The target was a polyketide cyclase from Actinomycetospora, or possibly one domain of that protein, and the binder was a miniprotein of 72 residues.

The target sequence: MKESISIAAPVSTVVGVVSDLENPDRWANEAKAAEVQAHDADGRPSSIKVTLGAVGFRTTATYEVAYTDSSVTLTCSGDGGRLIRSSVITYEAAESGEGTELTMTSTMEVTVPVPEWGLERAMTRSARKNLESVRKDAEGAGGS

The starting binder: SKEIKRRLRSSPVIKRIIKLAEKNGFSEMVEMLLDFIADPKLTDERRRSAYKSLEYFDSKYNSPSFYYYYFN

Predicted structure:
């Protein structure tokens, strides 16, 4: 999936929001139980363990994190628990007028036979909610 | 719709699938499939595809004796 949102905040502010993997519940709908496993040389999270699931059962996935000045990429290729075979999530910020266009791309392979169109639709819905939360946090930070 | 989803959840087969999904960590996937089945905007082909995925969950995570009993 690929979704974009316009944010009335500088690129550096927007990248700062999606880079904050220490406090993902401020801007991410589904990452409430994240544990930072490692940090890079700049002290930013480079590996996180995220718990996904419903009440009573949890699937844990480990994502490796890479940063540029304008992007954050999360990759799961080996430890997706019982559900996730592989996943790549990218947040990419680009200057757009006096604000930012933030683009989220996501691909995911799962271990169970779900229709690809259905997985894509669910990922698109989740991404739109996530991008709205990022905008709210980035614009609120700018307004306070 | 919420009413259609409620009716689906009252089915003994659907209740069994939901319980299997909770036990095996697939609750979000089953919830997504139920949302698709209840969505009036989906084509019948896509709705049947979602039903087939639920049947796969039931078959894979149900007892092999159940499959043997009903097909032999």

The site in question took in a target loop around G56, F57 and R58, a second loop running from T111 to P115, and the adjoining helix that carries W117, G118, R121 and A122. Every structure and outcome you will meet here was a computer prediction, not a laboratory measurement. Each trial made one substitution in the parent sequence, meaning the best design up to that point.

We begin with M32I, in the binder's third helix. The starting binder had no reliable placement on the target, so M32 had no contacts to speak of. The predicted interface for M32I was likely worse than that of the parent sequence. The variant's placement was also uncertain, leaving no structural explanation.

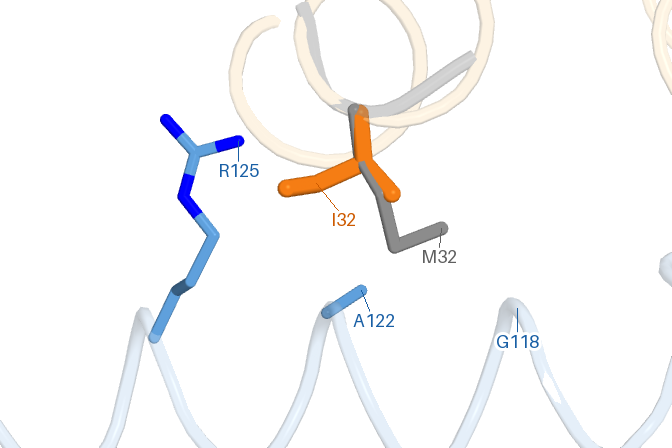
M32I near target G118, A122 and R125, with the old binder overlaid on the new pose; close-ups show the old side chain in gray, the new in orange and target residues in blue. These views use one predicted model apiece and draw its polar contacts as dashes; the text goes by what most predictions agree on, which may be fewer bonds.

The second trial, E28D, shortened an acidic side chain in the same helix, again with no known partners. In the prediction, E28D seemed to leave affinity intact. The charge was preserved, but with the pose still unsettled I can say little more.

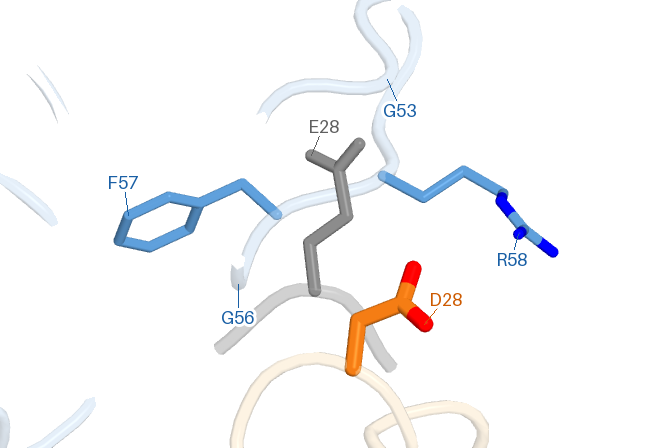
E28D with target G53, G56, F57 and R58.

Next, L42A trimmed a leucine in the loop between the binder's third and fourth helices, its contacts likewise undefined. Here the substitution lowered predicted binding. Losing hydrophobic surface may have mattered, though there was no dependable pose to confirm it.

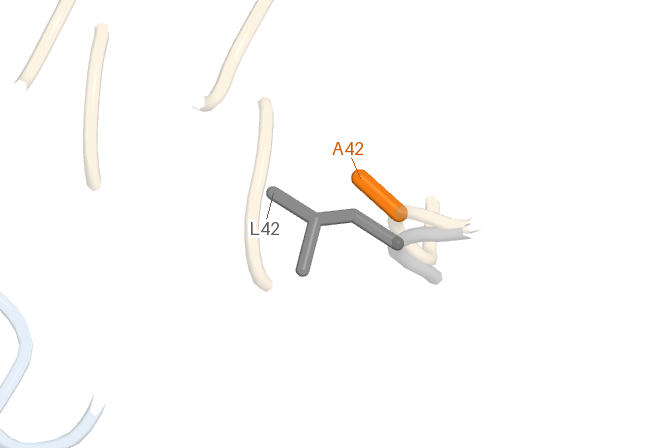
L42A, with the old binder overlaid on the new pose and no target residue near enough to draw.

F57I took us to the binder's fourth helix, where its own F57 had no assignable contacts. The modelled interface was likely better than the parent's. A credible pose now appeared, with I57 resting against target V112 and P113. Perhaps a compact aliphatic side chain fitted this hydrophobic loop more easily than a ring did. F57I was carried forward.

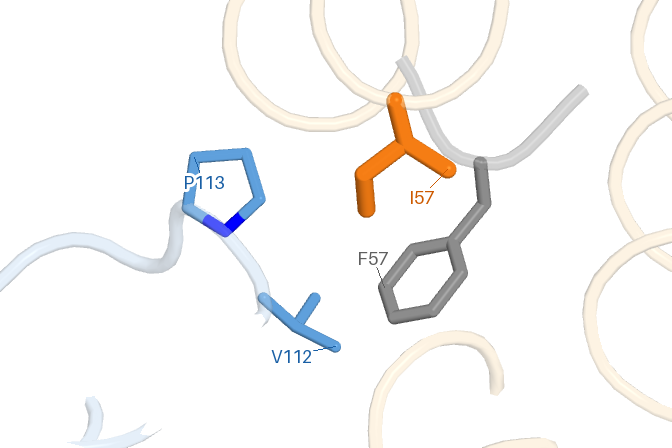
Binder substitution F57I with target V112 and P113.

M32Y returned to the third helix, where the methionine now just grazed target G118 and A122. M32Y seemed to diminish predicted affinity sharply, and the binder lost its defined placement. Such small target residues let a helix approach closely, and a rigid tyrosine may have been hard to accommodate. With the earlier isoleucine result, this suggested a preference for a flexible, unbranched chain.

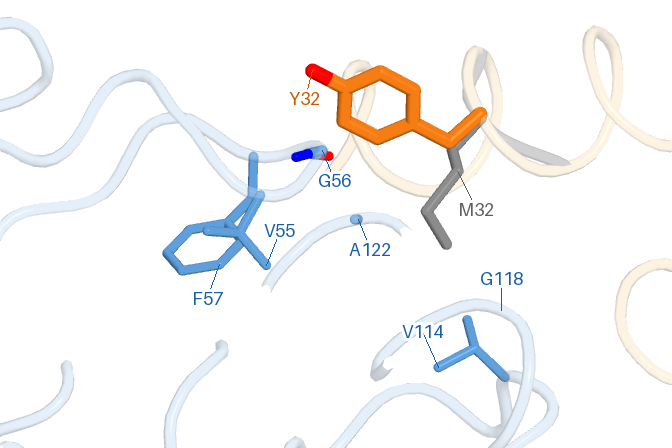
M32Y overlaid on the parent's pose, with target residues including F57, V114, G118 and A122.

R46E reversed a charge in the fourth helix. The arginine lay against target W117, close to the similarly positive R121. Here the substitution lowered computed binding, and the pose became uncertain. You might have expected an acid to pair with R121, but the arginine's long side chain against the tryptophan was probably worth more than relieving that repulsion.

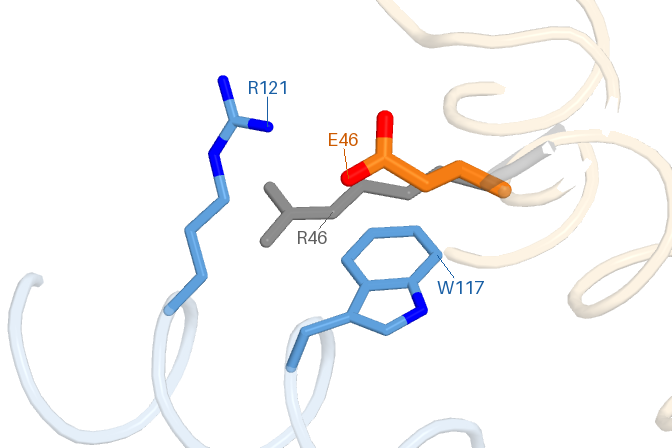
R46E with target W117 and R121.

Then came E28Q. The binder's glutamate touched target G56, F57 and R58, forming a salt bridge with R58 and a hydrogen bond to its backbone. The predicted interface was likely equal to the parent's. Glutamine kept G56 and F57 but gave up R58, and binder L33 lost touch with target V114. Apparently the salt bridge contributed little, and the parent stayed.

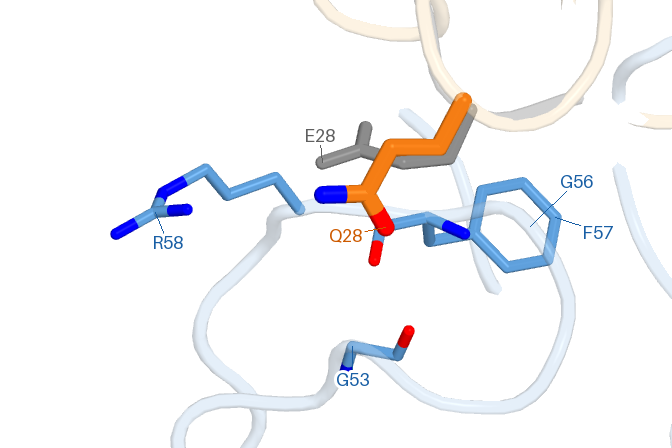
E28Q with target G53, G56, F57 and R58.

One position along, M29K replaced a methionine that nestled among target F57, L83 and V114 while its backbone hydrogen-bonded to that of G56. M29K seemed to diminish modelled affinity greatly. No reliable pose remained. Lysine has a similar reach, so the likely trouble was putting a charge into hydrophobic surroundings.

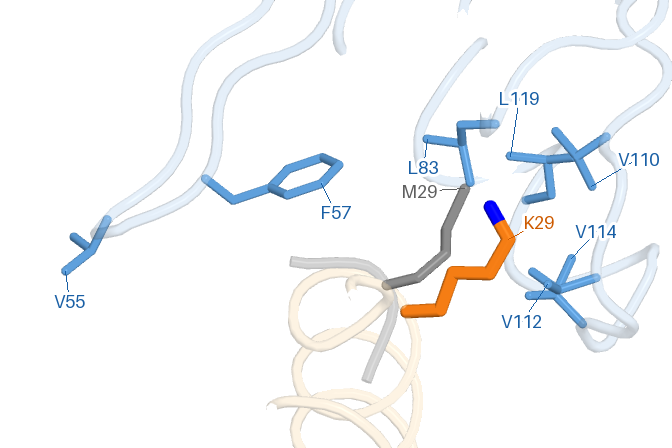
M29K with target residues including F57, L83, V112 and V114.

R46H revisited the binder arginine that leaned on target W117 near R121. Here histidine lowered predicted binding, and the placement again became doubtful. Neither an acid nor a short, largely neutral ring had stood in for arginine, which suggested that its reach, or its positive charge beside the tryptophan ring, was useful.

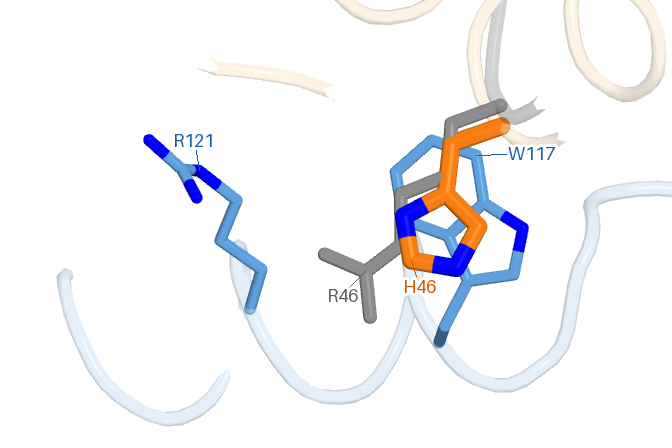
R46H with target W117 and R121.

In Y56L, the residue exchanged was a fourth-helix tyrosine sitting against target P113. The computed interface was likely far better than the parent's. Leucine still touched P113, while binder M29 gained packing with target G56 and M32 with G118, although L33 lost V114. My inference is that the smaller side chain let the binder seat itself better overall. Y56L joined F57I in the parent sequence.

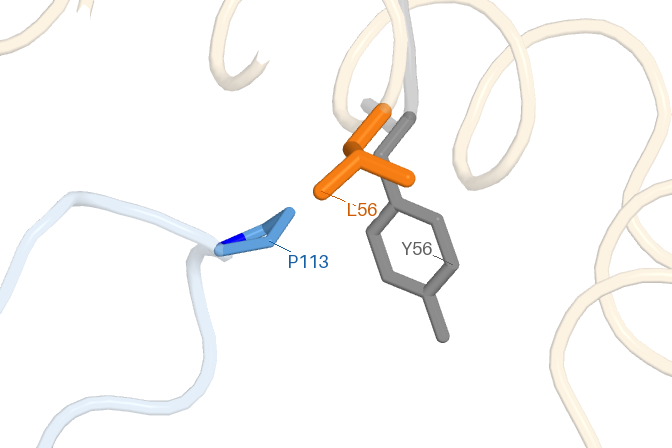
Y56L with target P113.

Farther along that helix, Y61H changed a tyrosine that only brushed target T111, V112 and P113. Y61H seemed to diminish predicted affinity. Histidine held no consistent contact, and binder M29 lost its packing with target G56, as did L33 with P115. The larger ring may have helped steady the edge of the interface.

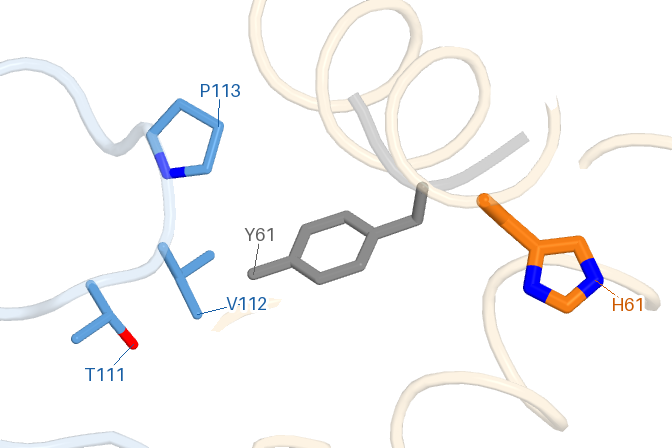
Y61H with target T111, V112 and P113.

E28D was then tried in the current parent, where the glutamate rested on target G56 and F57. Here it kept modelled binding steady. Aspartate touched the same pair, though binder M32 slipped away from target G118. This position seemed tolerant of modest changes in length or charge, and the glutamate was retained.

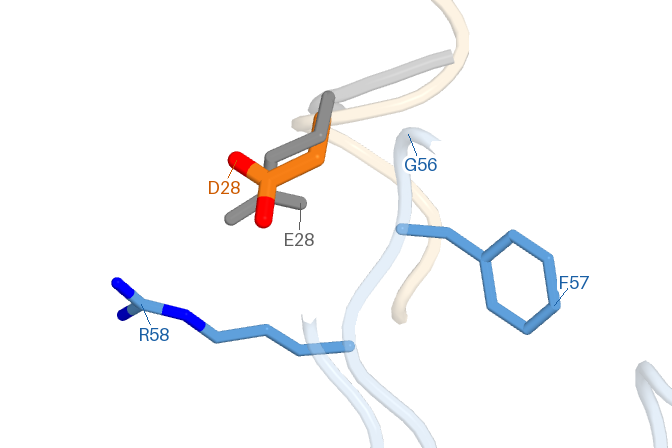
E28D with target G56, F57 and R58.

L42W enlarged the binder's loop leucine, which lay against target W117. The predicted interface was likely far worse than the parent's. The new tryptophan touched R121 instead of W117, and binder R46 was no longer near R121. The bulky ring probably disturbed the arrangement around W117. Since alanine had also fared worse, a medium-sized side chain looked best suited.

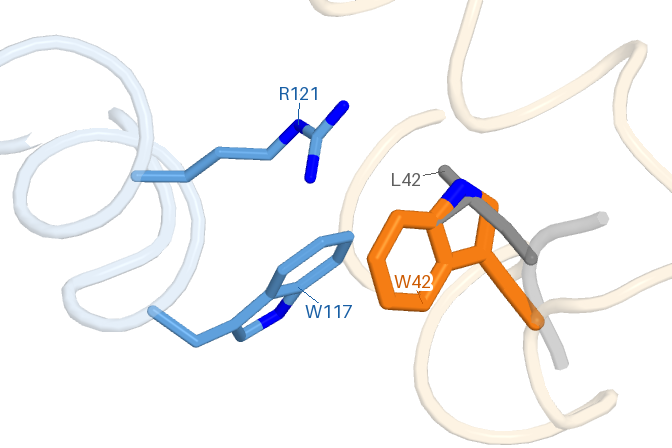
L42W with target W117 and R121.

E55L made a fourth-helix position hydrophobic, replacing a glutamate that had no lasting contact with the target. It seemed to leave computed affinity intact. Leucine found no partner either, and binder L33 lost contact with target P115. Presumably this position lay outside the interface, and the substitution was not kept.

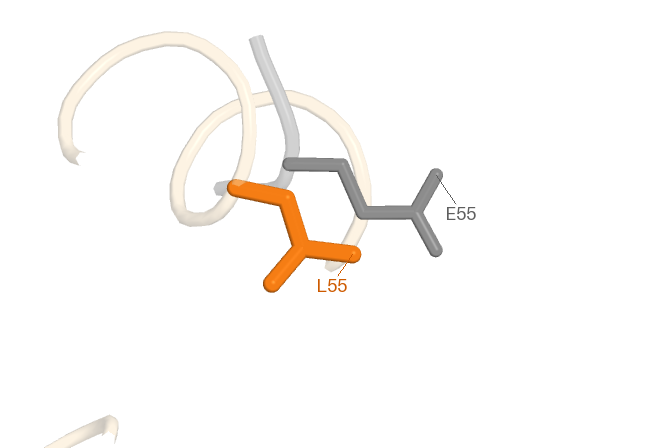
E55L, with no target residue near enough to draw.

At the start of the third helix, F26L swapped out a phenylalanine that touched target V112. Here the substitution lowered predicted binding. Leucine reached both L83 and V112, while binder M32 lost target G118. The contacts do not clearly explain this result, though the broad ring may have filled the space better.

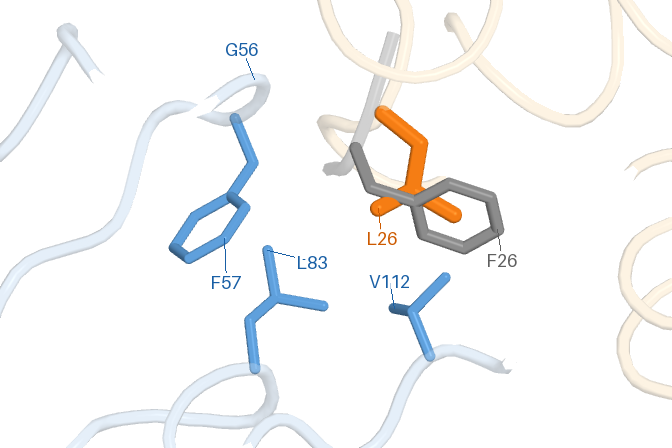
F26L with target G56, F57, L83 and V112.

F36E altered the other end of that helix, where phenylalanine lay across target W117, G118 and R121. The modelled interface was likely far worse than the parent's, and the binder no longer had a dependable pose. Any attraction to R121 apparently could not make up for removing a flat, nonpolar surface from the target helix.

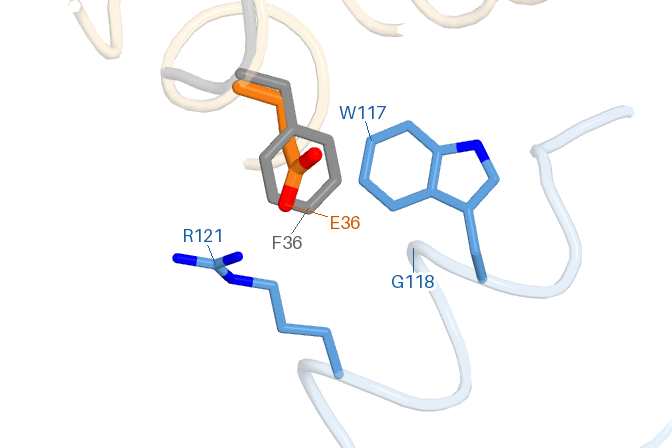
F36E overlaid on the parent's pose, with target W117, G118 and R121.

M29F put a ring where the binder's methionine met target G56, F57, V112 and V114. It seemed to leave predicted affinity intact. Phenylalanine kept those contacts and the backbone hydrogen bond to G56, and added V110. Binder F26 gained target L83, while S53 lost P115. The pocket apparently accepted a larger hydrophobic group without rewarding it, so methionine stayed.

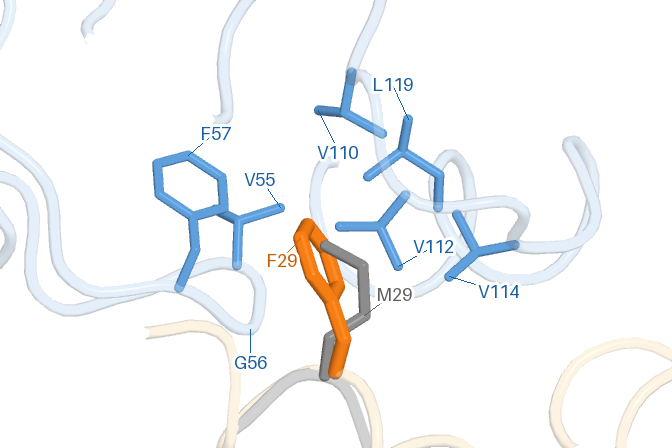
M29F with target residues including G56, F57, V110, V112 and V114.

M29Q offered a neutral amide in place of the same methionine, amid target G56, F57, V112 and V114. Here the substitution lowered computed binding severely. Glutamine touched only L83 and V114, and the backbone bond to G56 disappeared. So did the hydrogen bonds from binder S49 to target W117 and from S53 to the P113 backbone. Taken with lysine and phenylalanine, this implied that the pocket disfavored polarity even without a charge.

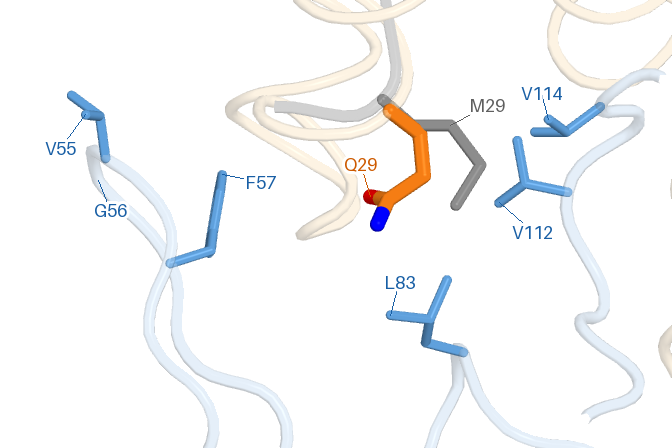
M29Q with target residues including G56, F57, L83, V112 and V114.

F36W enlarged the binder ring that covered target W117, G118 and R121. The predicted interface was likely better than the parent's. Tryptophan kept all three partners, and binder M32 shifted from target G118 to A122. The wider ring plausibly covered more of the surface left open by the glycine, in keeping with the poor result for glutamate. F36W was kept.

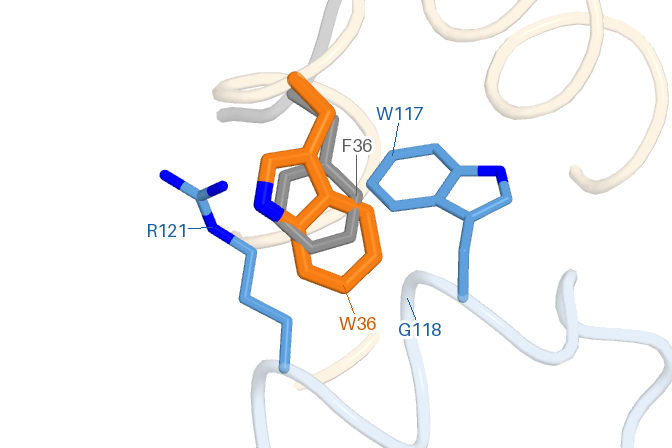
F36W with target W117, G118 and R121.

That made the best design the one carrying F36W, Y56L and F57I. It was predicted to bind far better than the starting sequence, and with a well-defined interface.

The final sequence: SKEIKRRLRSSPVIKRIIKLAEKNGFSEMVEMLLDWIADPKLTDERRRSAYKSLELIDSKYNSPSFYYYYFN

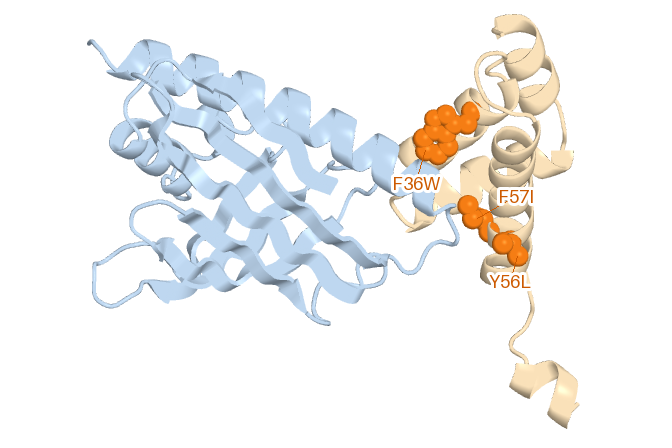
The whole final complex, with the target in pale blue, the binder in pale orange and the side chains that differ from the start as orange spheres.

So what did this target want? The predictions favored mostly hydrophobic contact, delivered by the binder's third and fourth helices. Binder position 29 needed a nonpolar side chain, methionine or phenylalanine, against target F57 and V114, with phenylalanine preferred to leucine nearby at 26. Along the target's V112 and P113, they favored aliphatic residues over the original aromatics, leucine at binder position 56 and isoleucine at 57, while tyrosine did better than histidine at 61.

Around target W117, G118 and R121, they favored a large aromatic at binder position 36, leucine at 42 and arginine at 46, with methionine at 32 beside target A122. Hydrogen bonds framed this packing, from the backbones of binder G25 and M29 to those of target R58 and G56, and from binder S49, S53 and K60 to target W117 and the backbones of P113 and T111. Binder positions 28 and 55 tolerated the changes tried.

The things to avoid, according to the predictions, were polar or charged side chains at binder position 29, bulky rings at 32 and 42, and acids at 36 or 46, however inviting the target's R121 might look.